Stepwise editing of a nanobody against a helix-turn-helix domain

The target was a helix-turn-helix DNA binding domain protein. The site lay mainly on its helices and partly on adjoining loops, and it mixed nonpolar with acidic side chains.

Target sequence: MTVQETSRDAYDSIQPDLGAKQREVLDALKMLGPLCNADLSELLGWPINSVTPRVRELVQRGRVVEAHRGPGGATGRTVIFWSATTKG

The binder was a nanobody (VHH) of 114 residues. Numbering ran sequentially along each chain and followed no antibody scheme.

Starting binder sequence: QVQLVESGGGLVQAGGSLRLSCAASGSTSGARLRGWYRQAPGKQRELVAAILKSETLLYADSVKGRFTLSRDNAKNTVYLQMNSLKPEDTAVYYCNVQSSTSYWGQGTQVTVSS

Structure prediction before any mutation:
Amino acid sequence: MTVQETSRDAYDSIQPDLGAKQREVLDALKMLGPLCNADLSELLGWPINSVTPRVRELVQRGRVVEAHRGPGGATGRTVIFWSATTKG
Amino acid sequence: QVQLVESGGGLVQAGGSLRLSCAASGSTSGARLRGWYRQAPGKQRELVAAILKSETLLYADSVKGRFTLSRDNAKNTVYLQMNSLKPEDTAVYYCNVQSSTSYWGQGTQVTVSS
Repeated sequence: MTVQETSRDAYDSIQPDLGAKQREVLDALKMLGPLCNADLSELLGWPINSVTPRVRELVQRGRVVEAHRGPGGATGRTVIFWSATTKG
Repeated sequence: QVQLVESGGGLVQAGGSLRLSCAASGSTSGARLRGWYRQAPGKQRELVAAILKSETLLYADSVKGRFTLSRDNAKNTVYLQMNSLKPEDTAVYYCNVQSSTSYWGQGTQVTVSS
């Protein structure tokens, strides 16, 4: 009988699995502390346009927040440094 | 073609220090990352310390304040100074240079006894 399992699965949908790239970004921030998108690009070996959407997605899910702003990346322009949230 | 040779590993008591060296044969100009990873038995390889192309220094939280990464460009060599070593630092340490391809050393064992 799986009716109760189906109902429980619907209520469990509030904690969806992260995609592989989202998890790599989140793990980097958890292990290394605040990084900007350029740091993540260099660290992970991804084009910046692959990093930026993953960070936005993690922010939307509440897993990543702005930690501070400061000079970053090769340009030295003021950028956002991202942090993994302590709550998850 | 780049070959990386690590040295400086060994057995040390907790609280001690070691300095790892990684000499590169061949040009590493333009690499996006130079640094050190480590892997303990049964665990996944993890980043310990790196210098990015932007010259940003990154350290794993578990080693911040204890480990220092440095470079000697004239010798084409990267160093990891490891102070206040703990038993949980026991691992094989790998030098890594990432550019269009990823180059790895053969690894050097660091064992920290209590």

All structures and outcomes described here were predicted by a structural model and were not verified by measurement.

In the starting complex, binder CDR1 residues R32 and L33 lay against target G45 and L43, respectively. From CDR2, L52 rested on target D39 and E42 and L58 on target L35, while framework L47 covered target L32. Each step edited the best design so far, called the template, and was compared with it.

Step 1 introduced K53L+S54A+Y59Q, and the binder bearing these edits was predicted to bind much less strongly. In the template, the backbones of binder K53 and S54 formed hydrogen bonds to target E42, and binder Y59 grazed target L32. The variant had no reliable placement on the target, and the loss could not be assigned to any one of these CDR2 edits.

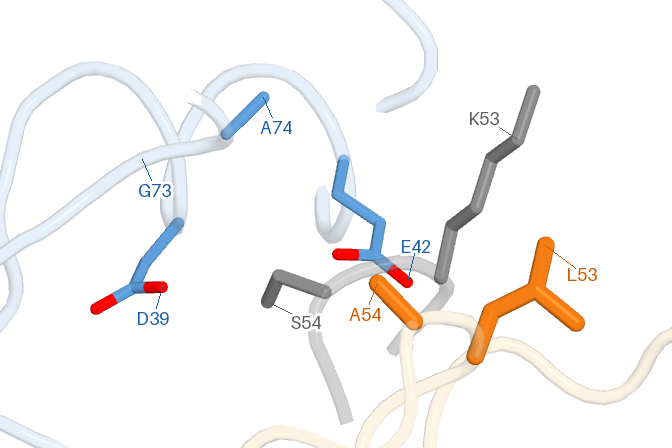
S54A and K53L near target D39, E42, G73 and A74, with old side chains in gray, new ones in orange and target residues in blue. Here and below, any dashes link polar atoms that lie close in one sampled model; the discussion ignores those that don't recur across predictions.

In step 2, the L33W variant was predicted to lose a great deal of affinity. The binder's leucine had rested against target L43, whereas with tryptophan the model settled on no dependable complex. The larger ring may not have fitted the arrangement held by the rest of this template.

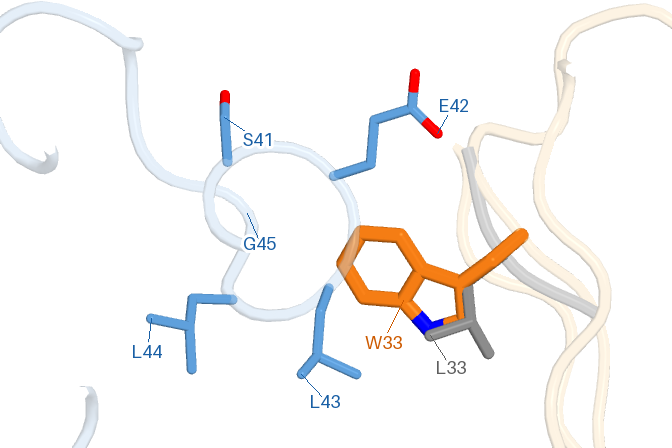
L33W, overlaid on the template pose, with target S41 to G45.

Carrying L52H, the step 3 binder was modelled to bind far worse than the template. The leucine had lain against target D39 and E42, and the histidine variant could not be placed with confidence. Although those neighbours were acidic, the position seemed to need a nonpolar, aliphatic shape more than a polar ring.

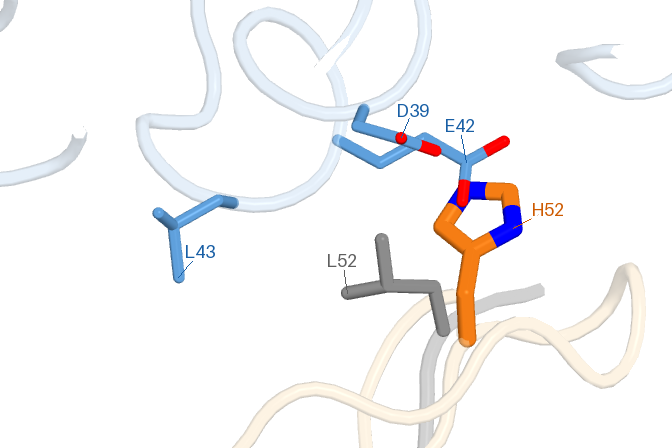
L52H, overlaid on the template pose, with target D39, E42 and L43.

Step 4 concerned S54K, and predicted binding worsened. Binder S54 had bonded to target E42 through its backbone, and the lysine variant had no well-defined pose. A positive charge near a glutamate might have been expected to attract it, but proximity alone apparently did not secure a useful pairing.

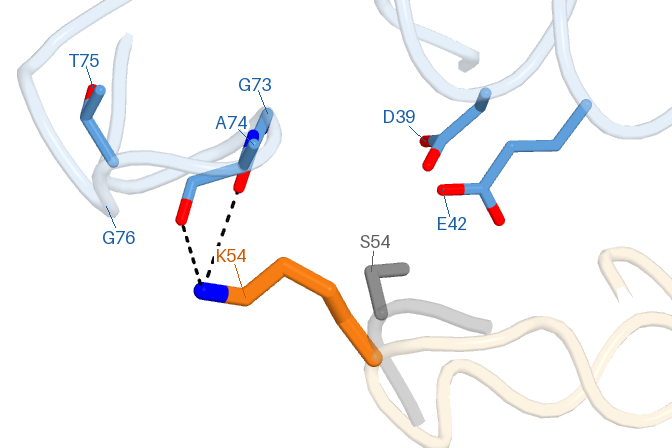
S54K with target D39, E42 and G73 to G76.

Step 5 assessed the K53I variant, whose computed binding was much weaker than that of the template. The backbone hydrogen bond from binder K53 to target E42 gave way to an uncertain pose. Isoleucine removed a positive charge beside an acidic surface and added a branch close to the backbone, either of which could have been responsible.

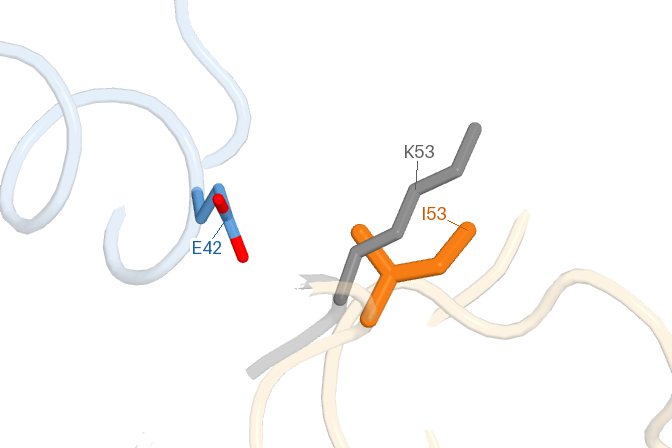
K53I with target E42.

For R32E, in step 6, predicted binding was greatly diminished. The binder's arginine had donated a hydrogen bond to the backbone of target E42 and lain against target G45. Glutamate could not serve as that donor and was probably repelled by nearby acidic residues, and no credible complex emerged.

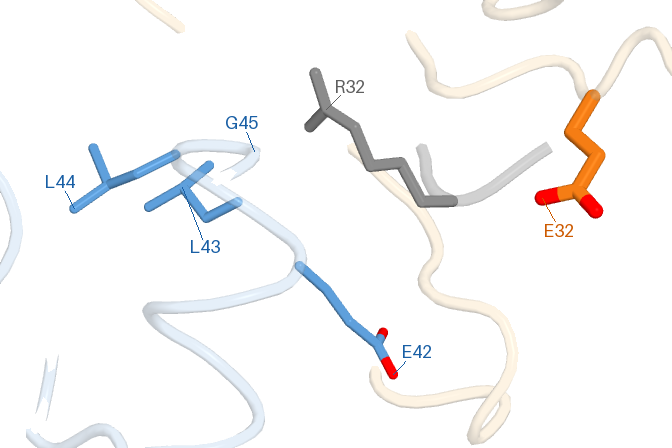
R32E, overlaid on the template pose, with target E42 to G45.

Bearing T56Y, the step 7 binder was expected to bind less strongly. The threonine, in CDR2, had made only glancing contact with target D39, yet tyrosine left the pose unresolved. A large ring may have been hard to accommodate there, though so light a contact offered little explanation.

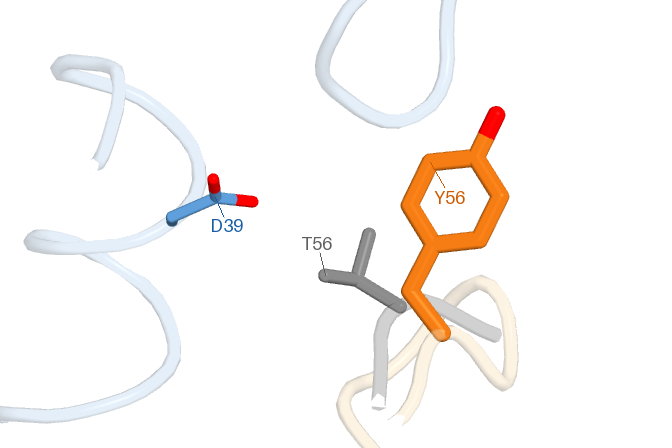
T56Y, overlaid on the template pose, with target D39.

In step 8, the L33W+S54L+E55G variant was predicted to gain affinity, and it became the template. The binder shifted on the target. Its W33 spread across target M31, L32 and L43, a broad nonpolar patch suited to an indole ring. Binder L54 kept the backbone hydrogen bond to target E42 and also packed against that residue, while binder G55 brushed it where the glutamate had made no lasting contact.

Elsewhere, binder R32 left target G45 and the backbone of target E42 to form a salt bridge with target E24. Framework Y37 came to rest on target M31 and hydrogen-bonded to its backbone. Since L33W alone had fared badly, the tryptophan evidently depended on one or both accompanying edits. Removing a negative charge near target E42 and making the loop more flexible may have permitted the new pose, but the contributions were not separated.

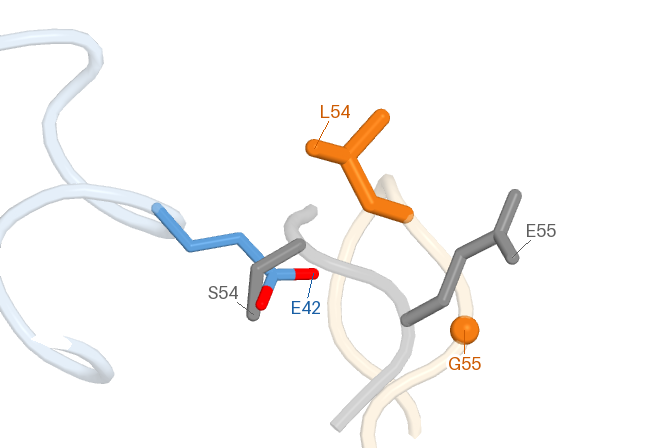
S54L and E55G with target E42, the old binder overlaid on the new pose.

Carrying L58I, the step 9 binder was predicted to bind better than the template and replaced it. In the shifted pose, the binder's leucine had touched target L32 and L35, whereas isoleucine packed against L35 only. The position remained nonpolar and may have fitted more comfortably, but the contacts did not account for the gain.

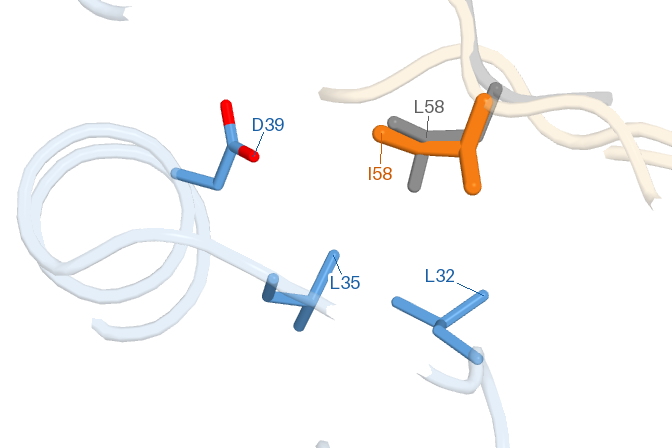
L58I with target L32, L35 and D39.

Step 10 concerned L52Y, and modelled binding worsened sharply. Binder L52 by then sat against target D39, E42 and L43, and with tyrosine the model found no trustworthy pose. The space among these residues was probably too confined for an aromatic ring.

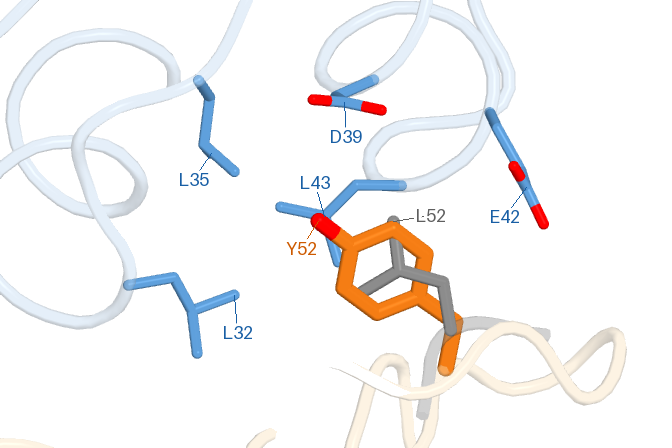
L52Y with target L32, L35, D39, E42 and L43.

Step 11 assessed the T56I variant, whose predicted binding was far weaker than that of the template. Binder T56 had come to form a hydrogen bond with target E42. Isoleucine retained the branched shape but lacked the hydroxyl, and the complex became uncertain. Together with T56Y, this suggested a preference for a small polar residue.

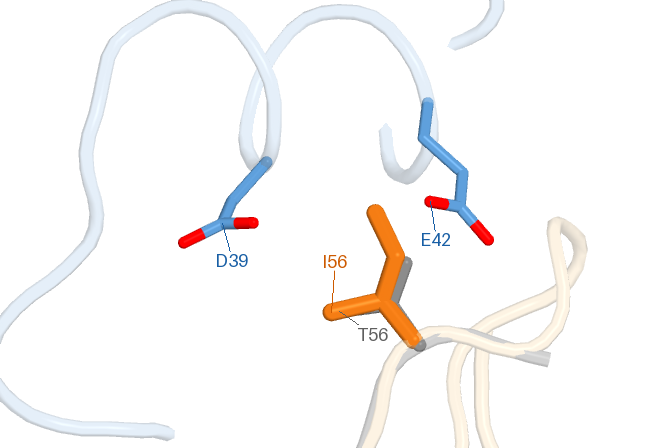
T56I, overlaid on the template pose, with target D39 and E42.

For L52H, tried in step 12 on the newer template, computed binding was greatly diminished. The leucine's packing against target D39, E42 and L43 was replaced by no reliable arrangement. Histidine had thus been unfavourable in both poses, which supported the inference that leucine's shape mattered here.

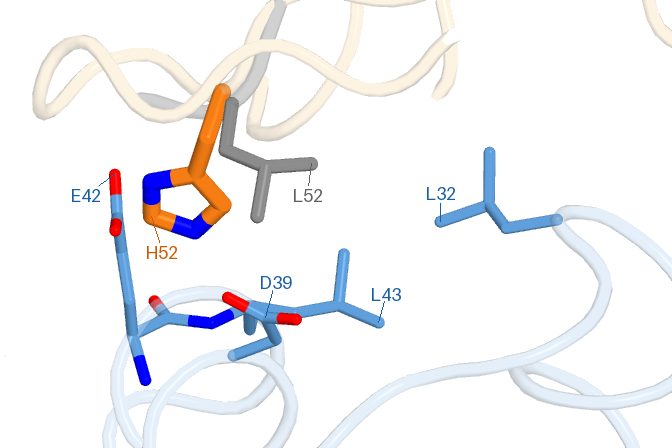
L52H, overlaid on the template pose, with target L32, D39, E42 and L43.

Bearing L54V, the step 13 binder was predicted to bind much less strongly. Valine still packed against target E42, but the backbone hydrogen bond that binder L54 had made to it was gone. A backbone bond from binder G55 to the same glutamate also disappeared, as did the contact between binder I58 and target L35. Serine and leucine had both supported the bond at position 54, so valine's branch next to the backbone may have distorted the loop.

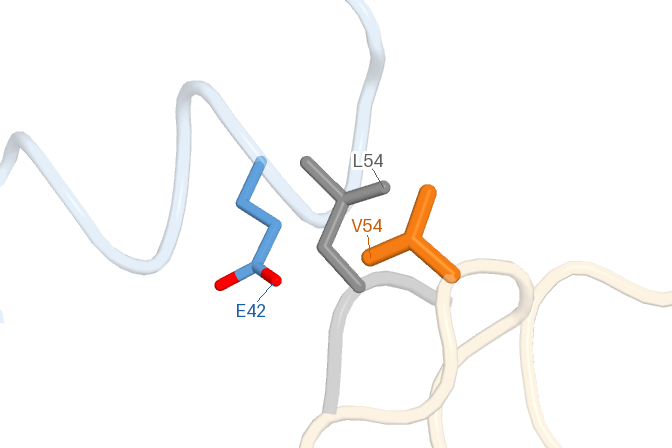
L54V with target E42.

In step 14, the W33S+K53H+Q98F variant was expected to lose much of its affinity. Binder W33 had covered target M31, L32 and L43, while binder K53 and the CDR3 residue Q98 had only skimmed target E42 and M31, respectively. The variant could not be positioned reliably. Loss of the large nonpolar ring was a plausible cause, although none of the edits was tested alone.

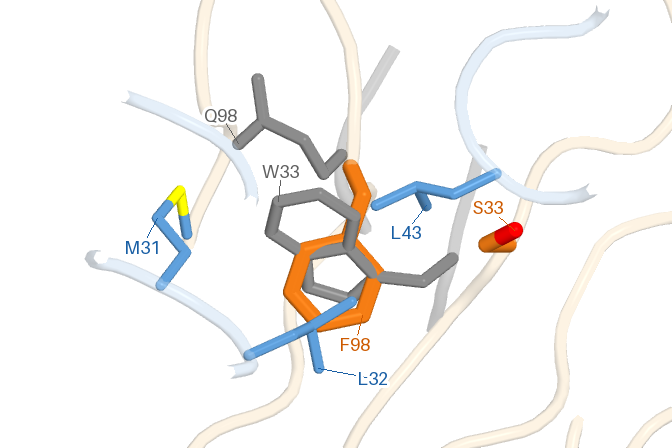
W33S and Q98F with target M31, L32 and L43.

Carrying R32L, the step 15 binder was modelled to bind worse than the template. The salt bridge to target E24 was exchanged for a faint contact with target L43, and binder G55 lost its backbone hydrogen bond to target E42. As with R32E, the result suggested that this position needed a long, positively charged hydrogen bond donor.

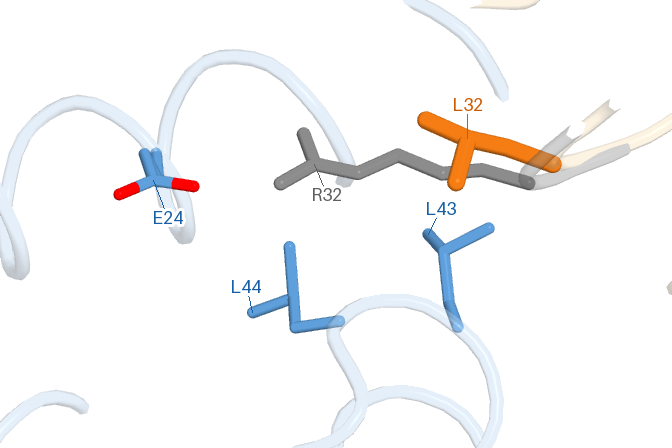
R32L with target E24, L43 and L44.

Step 16 concerned K53Y, and predicted binding worsened greatly. Lysine and tyrosine each made only marginal contact with target E42, so the contacts did not explain the drop. Loss of the positive charge, which K53I had also removed, was one possible reason.

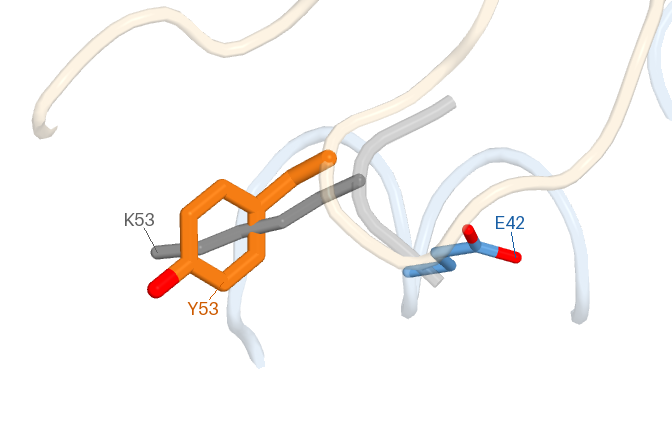
K53Y with target E42.

Step 17 assessed the K53R variant, whose predicted binding was stronger than that of the template, and the edit was retained. Where lysine had scarcely reached target E42, arginine packed against target E42 and L43 and hydrogen-bonded to the backbone of both. It kept the positive charge, and its broad guanidinium group was presumably better suited to engaging neighbouring carbonyls near the end of a helix. Binder W33 also gained contact with target A28, and binder T56 added a backbone hydrogen bond to target E42.

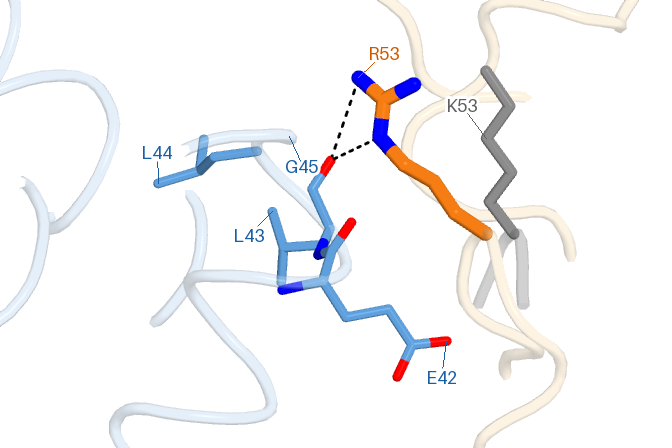
K53R with target E42 to G45.

For I58P, in step 18, computed binding was greatly diminished. Proline rested on target L32 instead of L35, and the binder moved. Its T56 gained packing and a hydrogen bond with target D39, but its R32 lost both the salt bridge to target E24 and a contact with target L43, and its W33 left target A28. Proline's rigid ring and missing amide hydrogen probably altered the backbone that leucine and isoleucine had both supported.

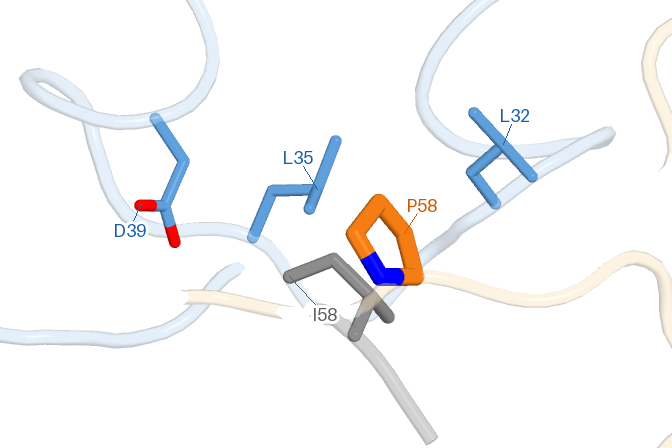
I58P with target L32, L35 and D39.

The best design overall was that of step 17, carrying L33W+K53R+S54L+E55G+L58I. It had a confidently modelled interface and was predicted to bind far better than the starting nanobody.

Final binder sequence: QVQLVESGGGLVQAGGSLRLSCAASGSTSGARWRGWYRQAPGKQRELVAAILRLGTLIYADSVKGRFTLSRDNAKNTVYLQMNSLKPEDTAVYYCNVQSSTSYWGQGTQVTVSS

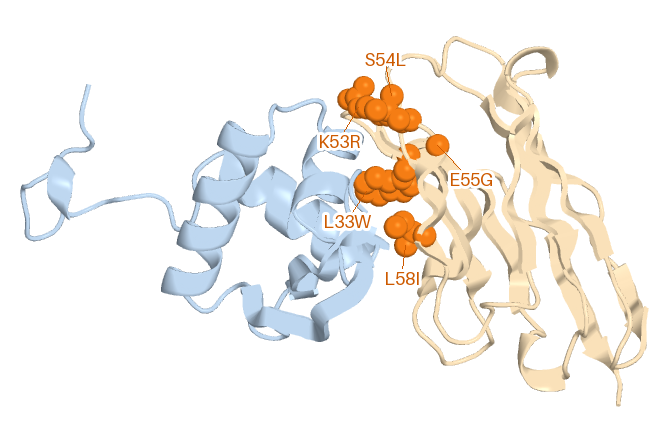
The whole final complex, with the target in pale blue, the binder in pale orange and side chains that differ from the start as orange spheres.

The predictions favoured a binder that covered the target's nonpolar patch while surrounding target E42 with hydrogen bonds. Tryptophan at binder position 33 spanned target A28, M31, L32 and L43, but was favoured only in company with the edits at positions 54 and 55. The binder's framework residues Y37, L47 and W104, which were never varied, supplied further cover over target M31 and L32. Aliphatic side chains were preferred at binder positions 52 and 58: leucine against target D39, E42 and L43, and isoleucine against target L35.

On the polar side, the model favoured arginine at binder position 32, paired with target E24, and at position 53, bonded to the backbone of target E42 and L43. Binder L54, G55 and T56 held target E42 through their backbones, aided by the small hydroxyl-bearing side chain of T56. The predictions argued against rings at binder position 52, acidic or nonpolar replacements for R32, isoleucine or tyrosine at 53 and 56, lysine or valine at 54, and proline at 58.